Designing a minibinder against peptide deformylase

A proline stands out in a surface loop of the target, peptide deformylase from Berkelbacteria bacterium, its nonpolar ring flanked by an isoleucine and a leucine. The starting design, a 74-residue minibinder, gathers side chains around this ring, covers a neighboring hydrophobic patch with a helix, and runs its tail along a target strand.

Target sequence: MLIDILTYPNPILTTPAKKVPRVDSKIQALVQDMIETMRANKGVGLAAPQVGRALRLIVIEYQPDQDDPKAVAIPLQVLINPKILSKDNGVENAIEGCLSLPNIEVSVPRFKKIKVRATNFDSKIIQFRARDFHARILQHELDHLDGKLIIDYQ

Starting binder: QPSRASAARLYEYLYELYRAKYGDAATPQEAWEADPLEYIRLVNEAFEAFNEEDDDDEDGPFAGYRVLTEDDLQ

A model of the two together, with the target as the first chain:
């Protein structure tokens, strides 16, 4: 089911989100709705606060157009209670947009490589390294969970 | 070369898992429409399988994806 995406200055977008205690049937239904909502809006990431749920839950998916041979696809990821464990290498600036900030683009510095720990959809604790656009999307979505928006980097 | 090739290999694992489960109707879109929650679980399985086979590429995309044990969390 499609959910309305909330836009700035809705206060949930600037409020830190709460941990998800369990991956139960309500969380599973929310995850499905978030993925459908993200895809319908042609987004590459979505955080639960953007759909009015103050929960530490993000979904990410990137399917590049066939015209960009250097783009690296990102298969669907569902991350619950995600945390950055470490940041490696320098910072790169790039233009970011946000579904909760229509028609706004900001140059945002992000770490090029990060290590992430999270709970997955099967309630397993996972850990992985991310780089480049994958790392950028993750840092963007984790900012949402801390009540931070790209306009905070202006 | 290396990052794009690694993502393609992960999608190949995902496609094989879809075909094993759904037979010849094995596109990601068809799998999602049939059972969205199971699709999510299959992608997690593909991430695990990808890293078991390509464990040597520490700088590749999705590097070091693993499920933590109780010992890892102590």
């Amino acid at each position: 089911m499609l959910i309305d995406i909330l836009t700035y200055p809705n206060p949930i977008l600037t409020t830190p989100a709460k941990k998800v205690p369990r991956v139960d049937s309500k969380i599973q239904a929310l995850v499905q709705d978030m993925i459908e909502t993200m895809r319908a809006n042609k987004g590459v990431g979505l955080a639960a606060p953007q759909v009015g749920r103050a929960l530490r839950l993000i979904v990410i998916e990137y399917q590049p157009d066939q015209d960009d041979p250097k783009a690296v696809a990102i298969p669907l990821q569902v991350l619950i209670n995600p945390k950055i464990l470490s940041k490696d290498n320098g910072v790169e600036n790039a233009i970011e947009g946000c579904l909760s900030l229509p028609n706004i683009e900001v140059s945002v510095p992000r770490f090029k490589k990060i290590k992430v720990r999270a709970t997955n959809f099967d309630s397993k604790i996972i850990q992985f390294r991310a780089r480049d656009f994958h790392a950028r999307i993750l840092q963007h979505e984790l900012d949402h969970l801390d009540g931070k928006l790209i306009i905070d980097y202006q | 070369q290396p990052s794009r090739a690694s993502a393609a290999r992960l999608y190949e694992y995902l496609y094989e898992l879809y075909r094993a489960k759904y037979g010849d109707a094995a596109t990601p879109q068809e799998a999602w429409e049939a059972d969205p929650l199971e699709y999510i679980r299959l992608v997690n399985e593909a991430f695990e399988a990808f890293n078991e086979e390509d464990d040597d590429d520490e700088d590749g995309p999705f590097a070091g994806y693993r499920v933590l044990t109780e010992d890892d969390l102590q």

All structures here are computer models, and every effect on binding is predicted from them rather than measured. Each round mutates the reference, meaning the best binder so far, and is compared with it.

1. What do I40M, V43A and Y65W do to the starting design? They are predicted to destabilize the complex severely and are dropped. In the reference, I40 in binder helix 3 rests against target I35, V78 and F121, V43 grazes target P75 and L76, and Y65 in the tail lies on target I126 and F128. The mutant cannot be placed reliably, so a spoiled hydrophobic fit is only an inference.

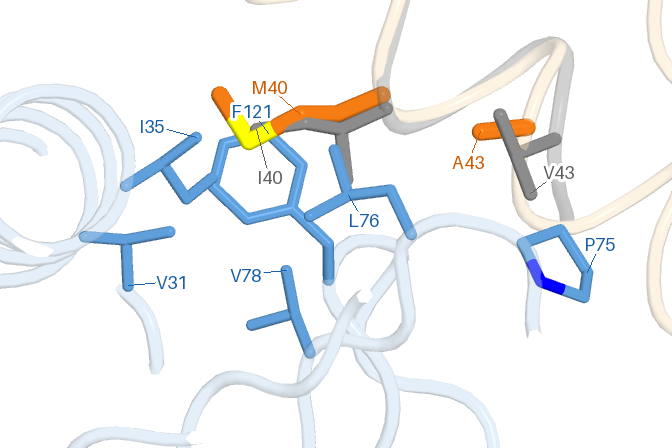
I40M and V43A near target I35, P75, L76, V78 and F121, with old side chains gray, new ones orange and target residues blue. In every panel, a dashed line is a polar contact in that particular model; the text goes by what most predictions agree on, which may be fewer bonds.

2. How does the binder fare with R4P and N44K? Strong destabilization is predicted, and the reference stands. Binder R4 had hydrogen-bonded to the backbone of target P69, while N44 touched target N120 and hydrogen-bonded to D122. No dependable pose emerges for the mutant. Proline cannot supply arginine's hydrogen bond and lysine may fit poorly in place of a short amide, but their effects cannot be separated.

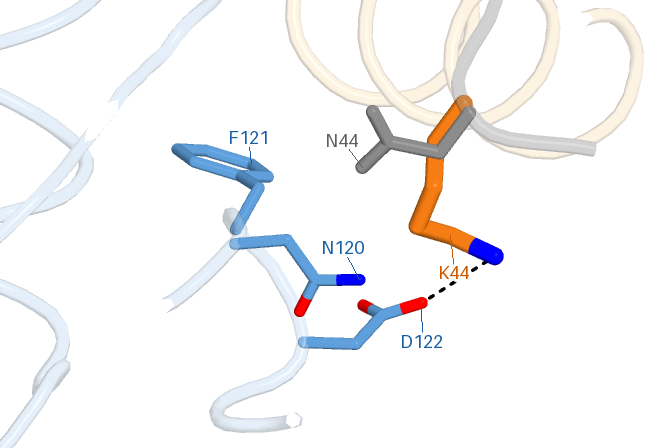
N44K beside target N120, F121 and D122.

3. What follows from P36Y, F47T and Y65L? The set is predicted to destabilize the complex and is discarded. Binder Y36 adds hydrogen bonds to target Q32 and the Q28 backbone. However, T47 gives up the packing of F47 on target P75 and Q77, and L65 keeps target F128 but loses I126. Removing those aromatic surfaces probably costs more than the new bonds return.

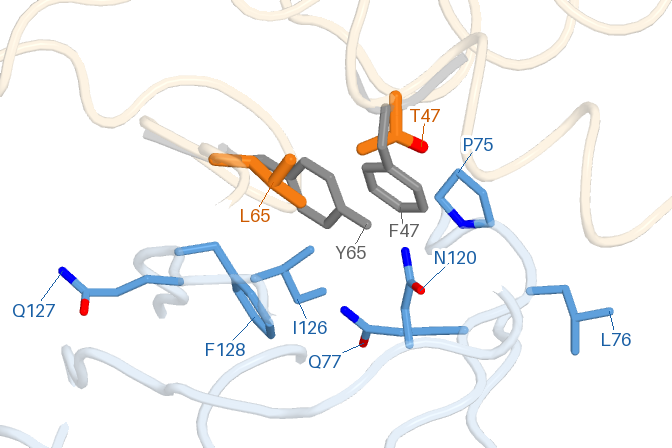
Y65L and F47T with target P75, Q77, I126 and F128.

4. What about L10I and G64D? This pair is predicted to stabilize the complex and enters the reference. In helix 1, I10 contacts target P75 as leucine did. In the tail, G64 only skimmed the target strand, whereas D64 lies against target R129 and forms a salt bridge with it. That charge pairing is a plausible source of the gain, though it is not tested alone.

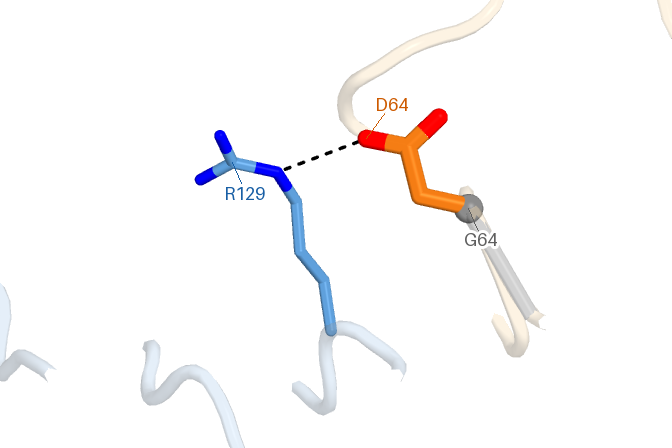
G64D next to target R129.

5. Where do I10V and R41Q lead? They are predicted to destabilize the complex, so neither stays. Binder V10 still reaches target P75. R41 had leaned on target F121 and formed a salt bridge with D122, but the shorter, neutral Q41 hardly meets either. Binder N44 and E48 gain polar contacts with target D122 and K124, apparently without making up the difference.

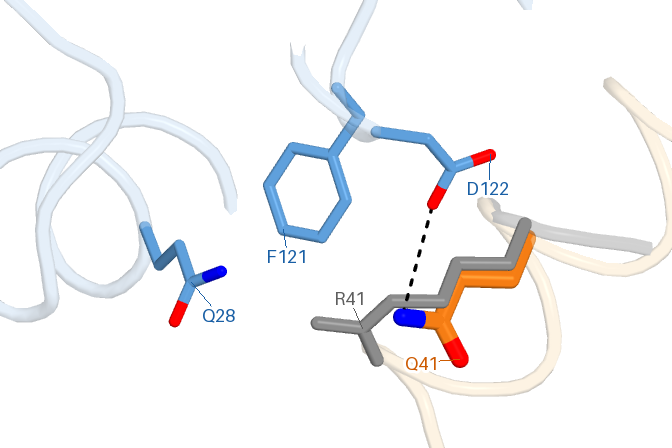
R41Q with target Q28, F121 and D122.

6. What happens with A7K and Y11N in helix 1? The prediction is a destabilized complex, and the reference is unchanged. Binder A7 sat against target A73, while K7 finds no lasting partner. Y11 hydrogen-bonded to target Q63 and covered P75, while N11 merely brushes the proline. Both mutations put polar groups where nonpolar surface met the target loop, which may explain the result.

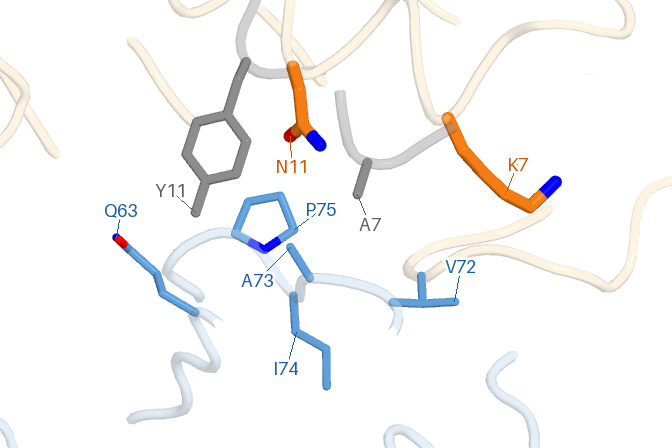
Y11N and A7K near target Q63, A73 and P75.

7. How do I40A, F62L and L73E compare with the reference? They are predicted to destabilize the complex and are set aside. Binder A40 touches target L76 instead of the I35, V78 and F121 patch. L62 retains target H134 but trades V72, I74 and P75 for Q77 and F128, and the charged E73 leaves target I125. Reduced hydrophobic coverage is the likely common thread.

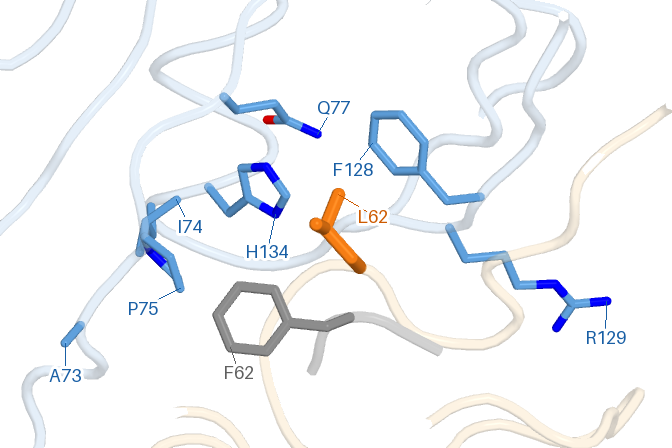
F62L among target I74, P75, Q77, F128 and H134.

8. What is the effect of S3E, V43M and F47Y? Together they are predicted to stabilize the complex, and all are carried forward. Binder E3 touches target V72 as serine did. The longer M43 settles onto target P75 and L76, which valine scarcely reached. Y47 preserves the ring contacts with target P75 and Q77 and adds a hydrogen bond to the P75 backbone. A closer fit around the proline seems responsible, although no single mutation can take the credit.

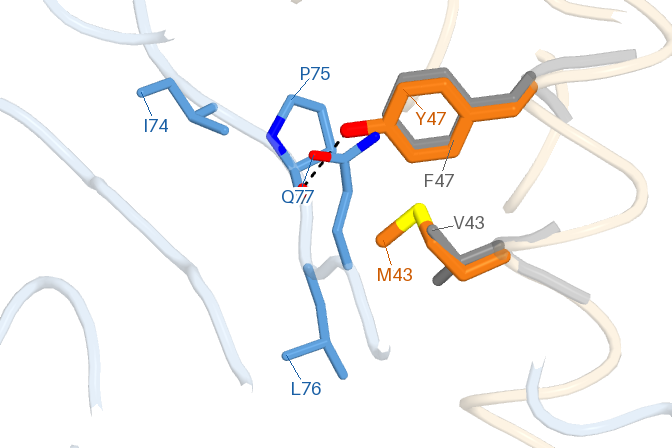
F47Y and V43M beside target P75, L76 and Q77.

9. What comes of R41T, Y65F and L68R? A large destabilization is predicted, and the set is rejected. The binder adopts a different pose, and T41 lacks the salt bridge to target D122. Binder L68 had nestled against target R117, I125 and Q127, with a backbone hydrogen bond to I125. Its replacement, arginine, pairs with the target's D68 instead, while binder F65 moves from target I126 and F128 to V72 and R131. The tail appears to have lost its anchorage on the strand.

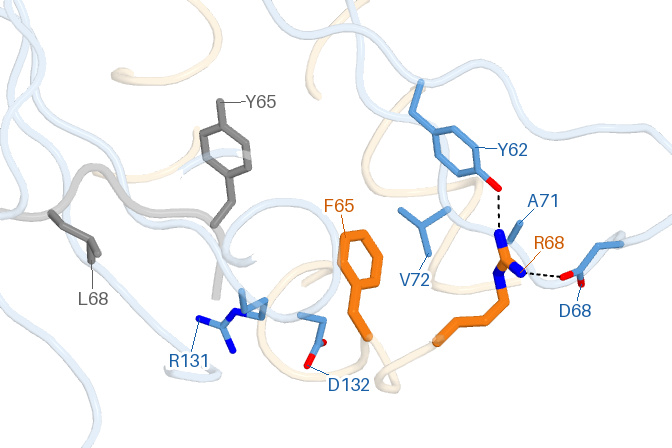
Y65F and L68R, with the old binder laid onto the new pose, near target D68, A71, V72 and R131.

10. How does the tail take P61L and L73R? These mutations are predicted to destabilize the complex and are not kept. Binder P61 only grazed target R131, whereas L61 contacts target V72 and H134, and R73 still touches target I125. The contacts do not explain the loss. Proline's rigidity may help shape the tail, or arginine may suit the nonpolar I125 less well.

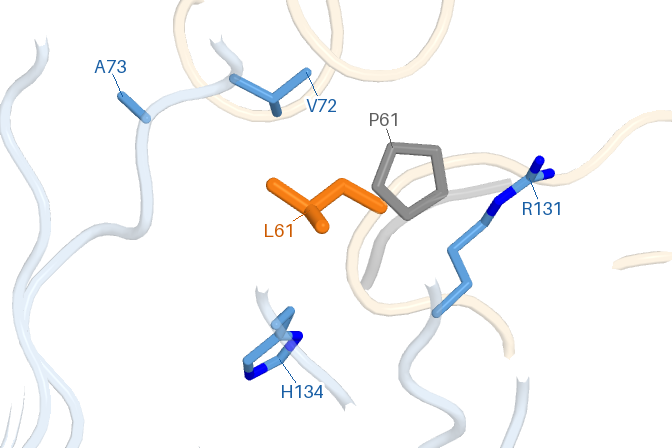
P61L with target V72, R131 and H134.

11. What do A7Y and N44D bring? They are predicted to destabilize the complex, leaving the reference in place. Binder Y7 extends alanine's contacts across target V72 to P75 and hydrogen-bonds to H134. D44 bonds to the backbone of target F121 and D122. Meanwhile, binder R41 loses its salt bridge to target D122, and F62 loses target I74. The bulky ring may crowd its neighbors, and the new acid may sit uneasily beside D122.

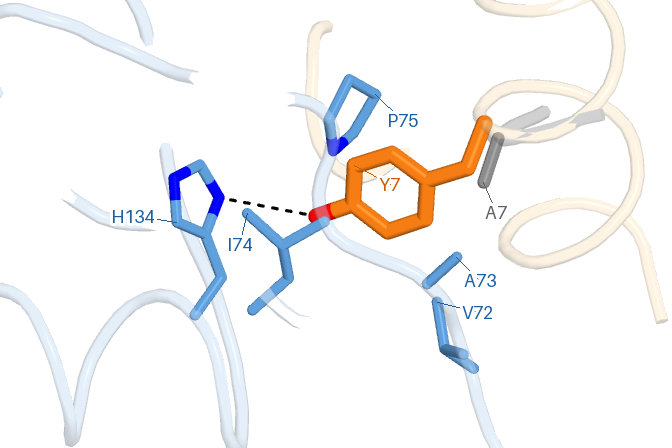
A7Y against target V72, A73, I74, P75 and H134.

12. What changes with Y15L and D24P? The pair is predicted to stabilize the complex and joins the reference. Neither binder position has a lasting target contact before or after, so the interface offers no direct explanation. Leucine in helix 1 and proline in a loop might favor the binder's bound shape.

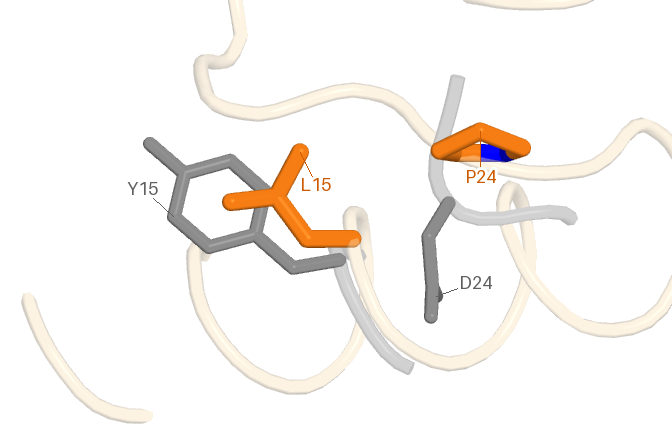
Y15L and D24P on the binder, with no target residue close enough to draw.

13. How do A63I and V67T play out? They are predicted to destabilize the complex, and both are dropped. Binder A63 shared a backbone hydrogen bond with target R129, and V67 rested on target K124. Neither replacement holds a contact, and binder F62 also comes away from target I74, P75 and H134. Even a backbone pairing, it seems, depends on the surrounding side chains fitting.

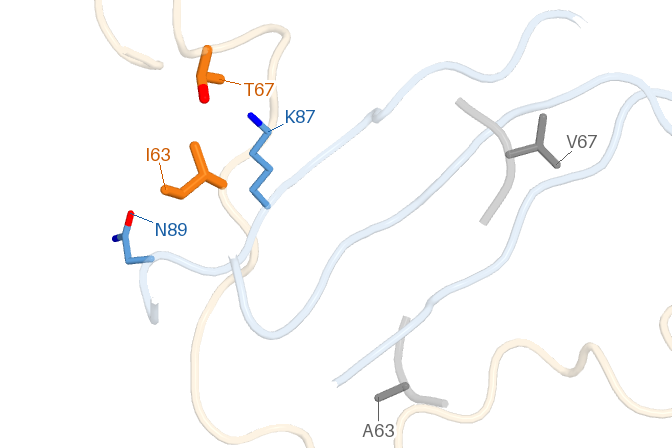
A63I and V67T, with the old binder laid onto the new pose, near target K87 and N89.

14. What do P61L and L73R do on the current reference? As in round 10, they are predicted to destabilize the complex and are discarded. Binder L61 now lies against target V72 and R131, R73 stays on target I125, and E3 gains a salt bridge to target R131. Again, the added contacts do not account for the outcome.

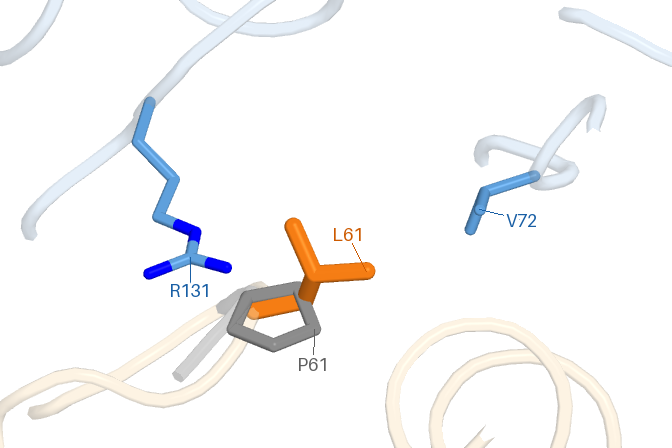
P61L beside target V72 and R131.

15. What results from E3A and N44Q? Predicted stability is essentially unchanged, so the reference is retained. Binder A3 touches target V72 as glutamate did, suggesting that charge matters little there. Q44 keeps target N120 and adds hydrogen bonds to D122 and the F121 backbone. A longer neutral amide appears to be tolerated.

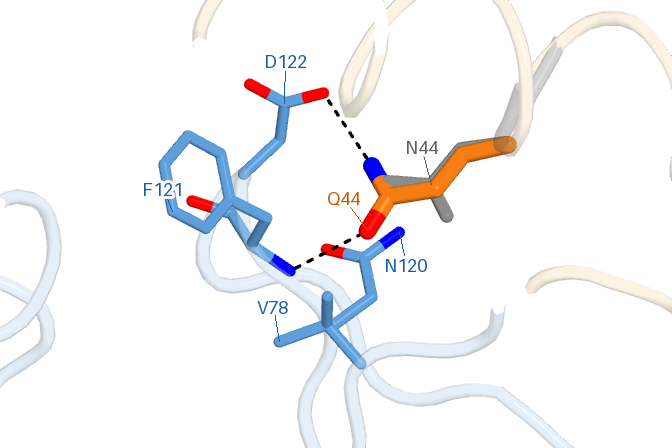
N44Q with target V78, N120, F121 and D122.

16. How does the design respond to Y11L and P61L? The combination is predicted to destabilize the complex and is not adopted. Binder L11 still meets target P75, while L61 exchanges a faint contact with target R131 for faint ones with V72 and R129. The contacts reveal little. Every design carrying P61L falls behind, hinting that the proline matters, but it is never changed alone.

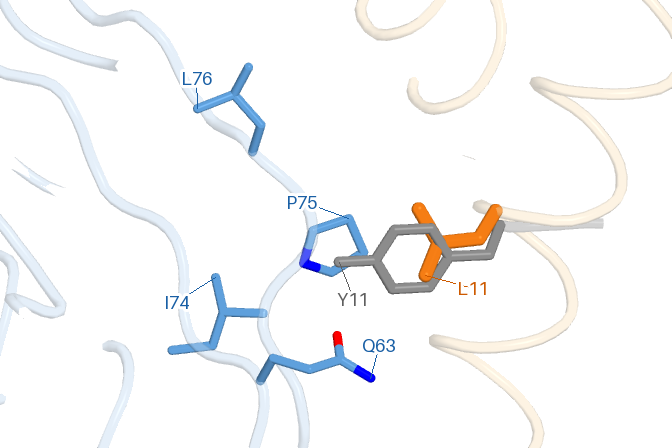
Y11L near target Q63, I74, P75 and L76.

The best design is the reference from round 12, carrying S3E, L10I, Y15L, D24P, V43M, F47Y and G64D. Its interface is modelled with confidence, and its complex is predicted to be far more stable than the starting one.

Final binder: QPERASAARIYEYLLELYRAKYGPAATPQEAWEADPLEYIRLMNEAYEAFNEEDDDDEDGPFADYRVLTEDDLQ

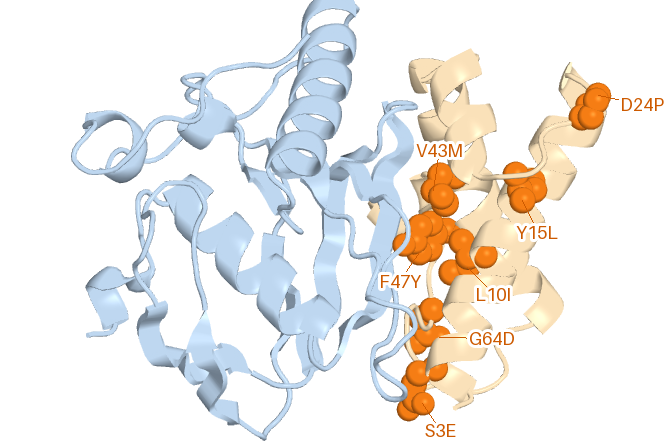
The whole final complex, with the target pale blue, the binder pale orange and side chains that differ from the start as orange spheres.

The predictions favor a binder that surrounds target P75 with nonpolar surface: a small A7, an aliphatic I10, a long M43, and aromatic rings at 11, 47 and 62, with Y47 also bonding to the proline's backbone. Along helix 3, they favor I40 on the target's I35, V78 and F121 patch, arginine at 41 near target D122, and a neutral amide at 44. In the tail, they favor backbone pairing with target I125, Q127 and R129, supported by a small A63, an acidic D64 facing R129, and packing from Y65, V67, L68 and L73.

Because the mutations come in groups, these preferences are inferences. The predictions argue against shrinking the aromatic side chains, resizing binder I40, adding bulk at 7 or 63, placing charge at 44, 68 or 73, and replacing P61 with leucine.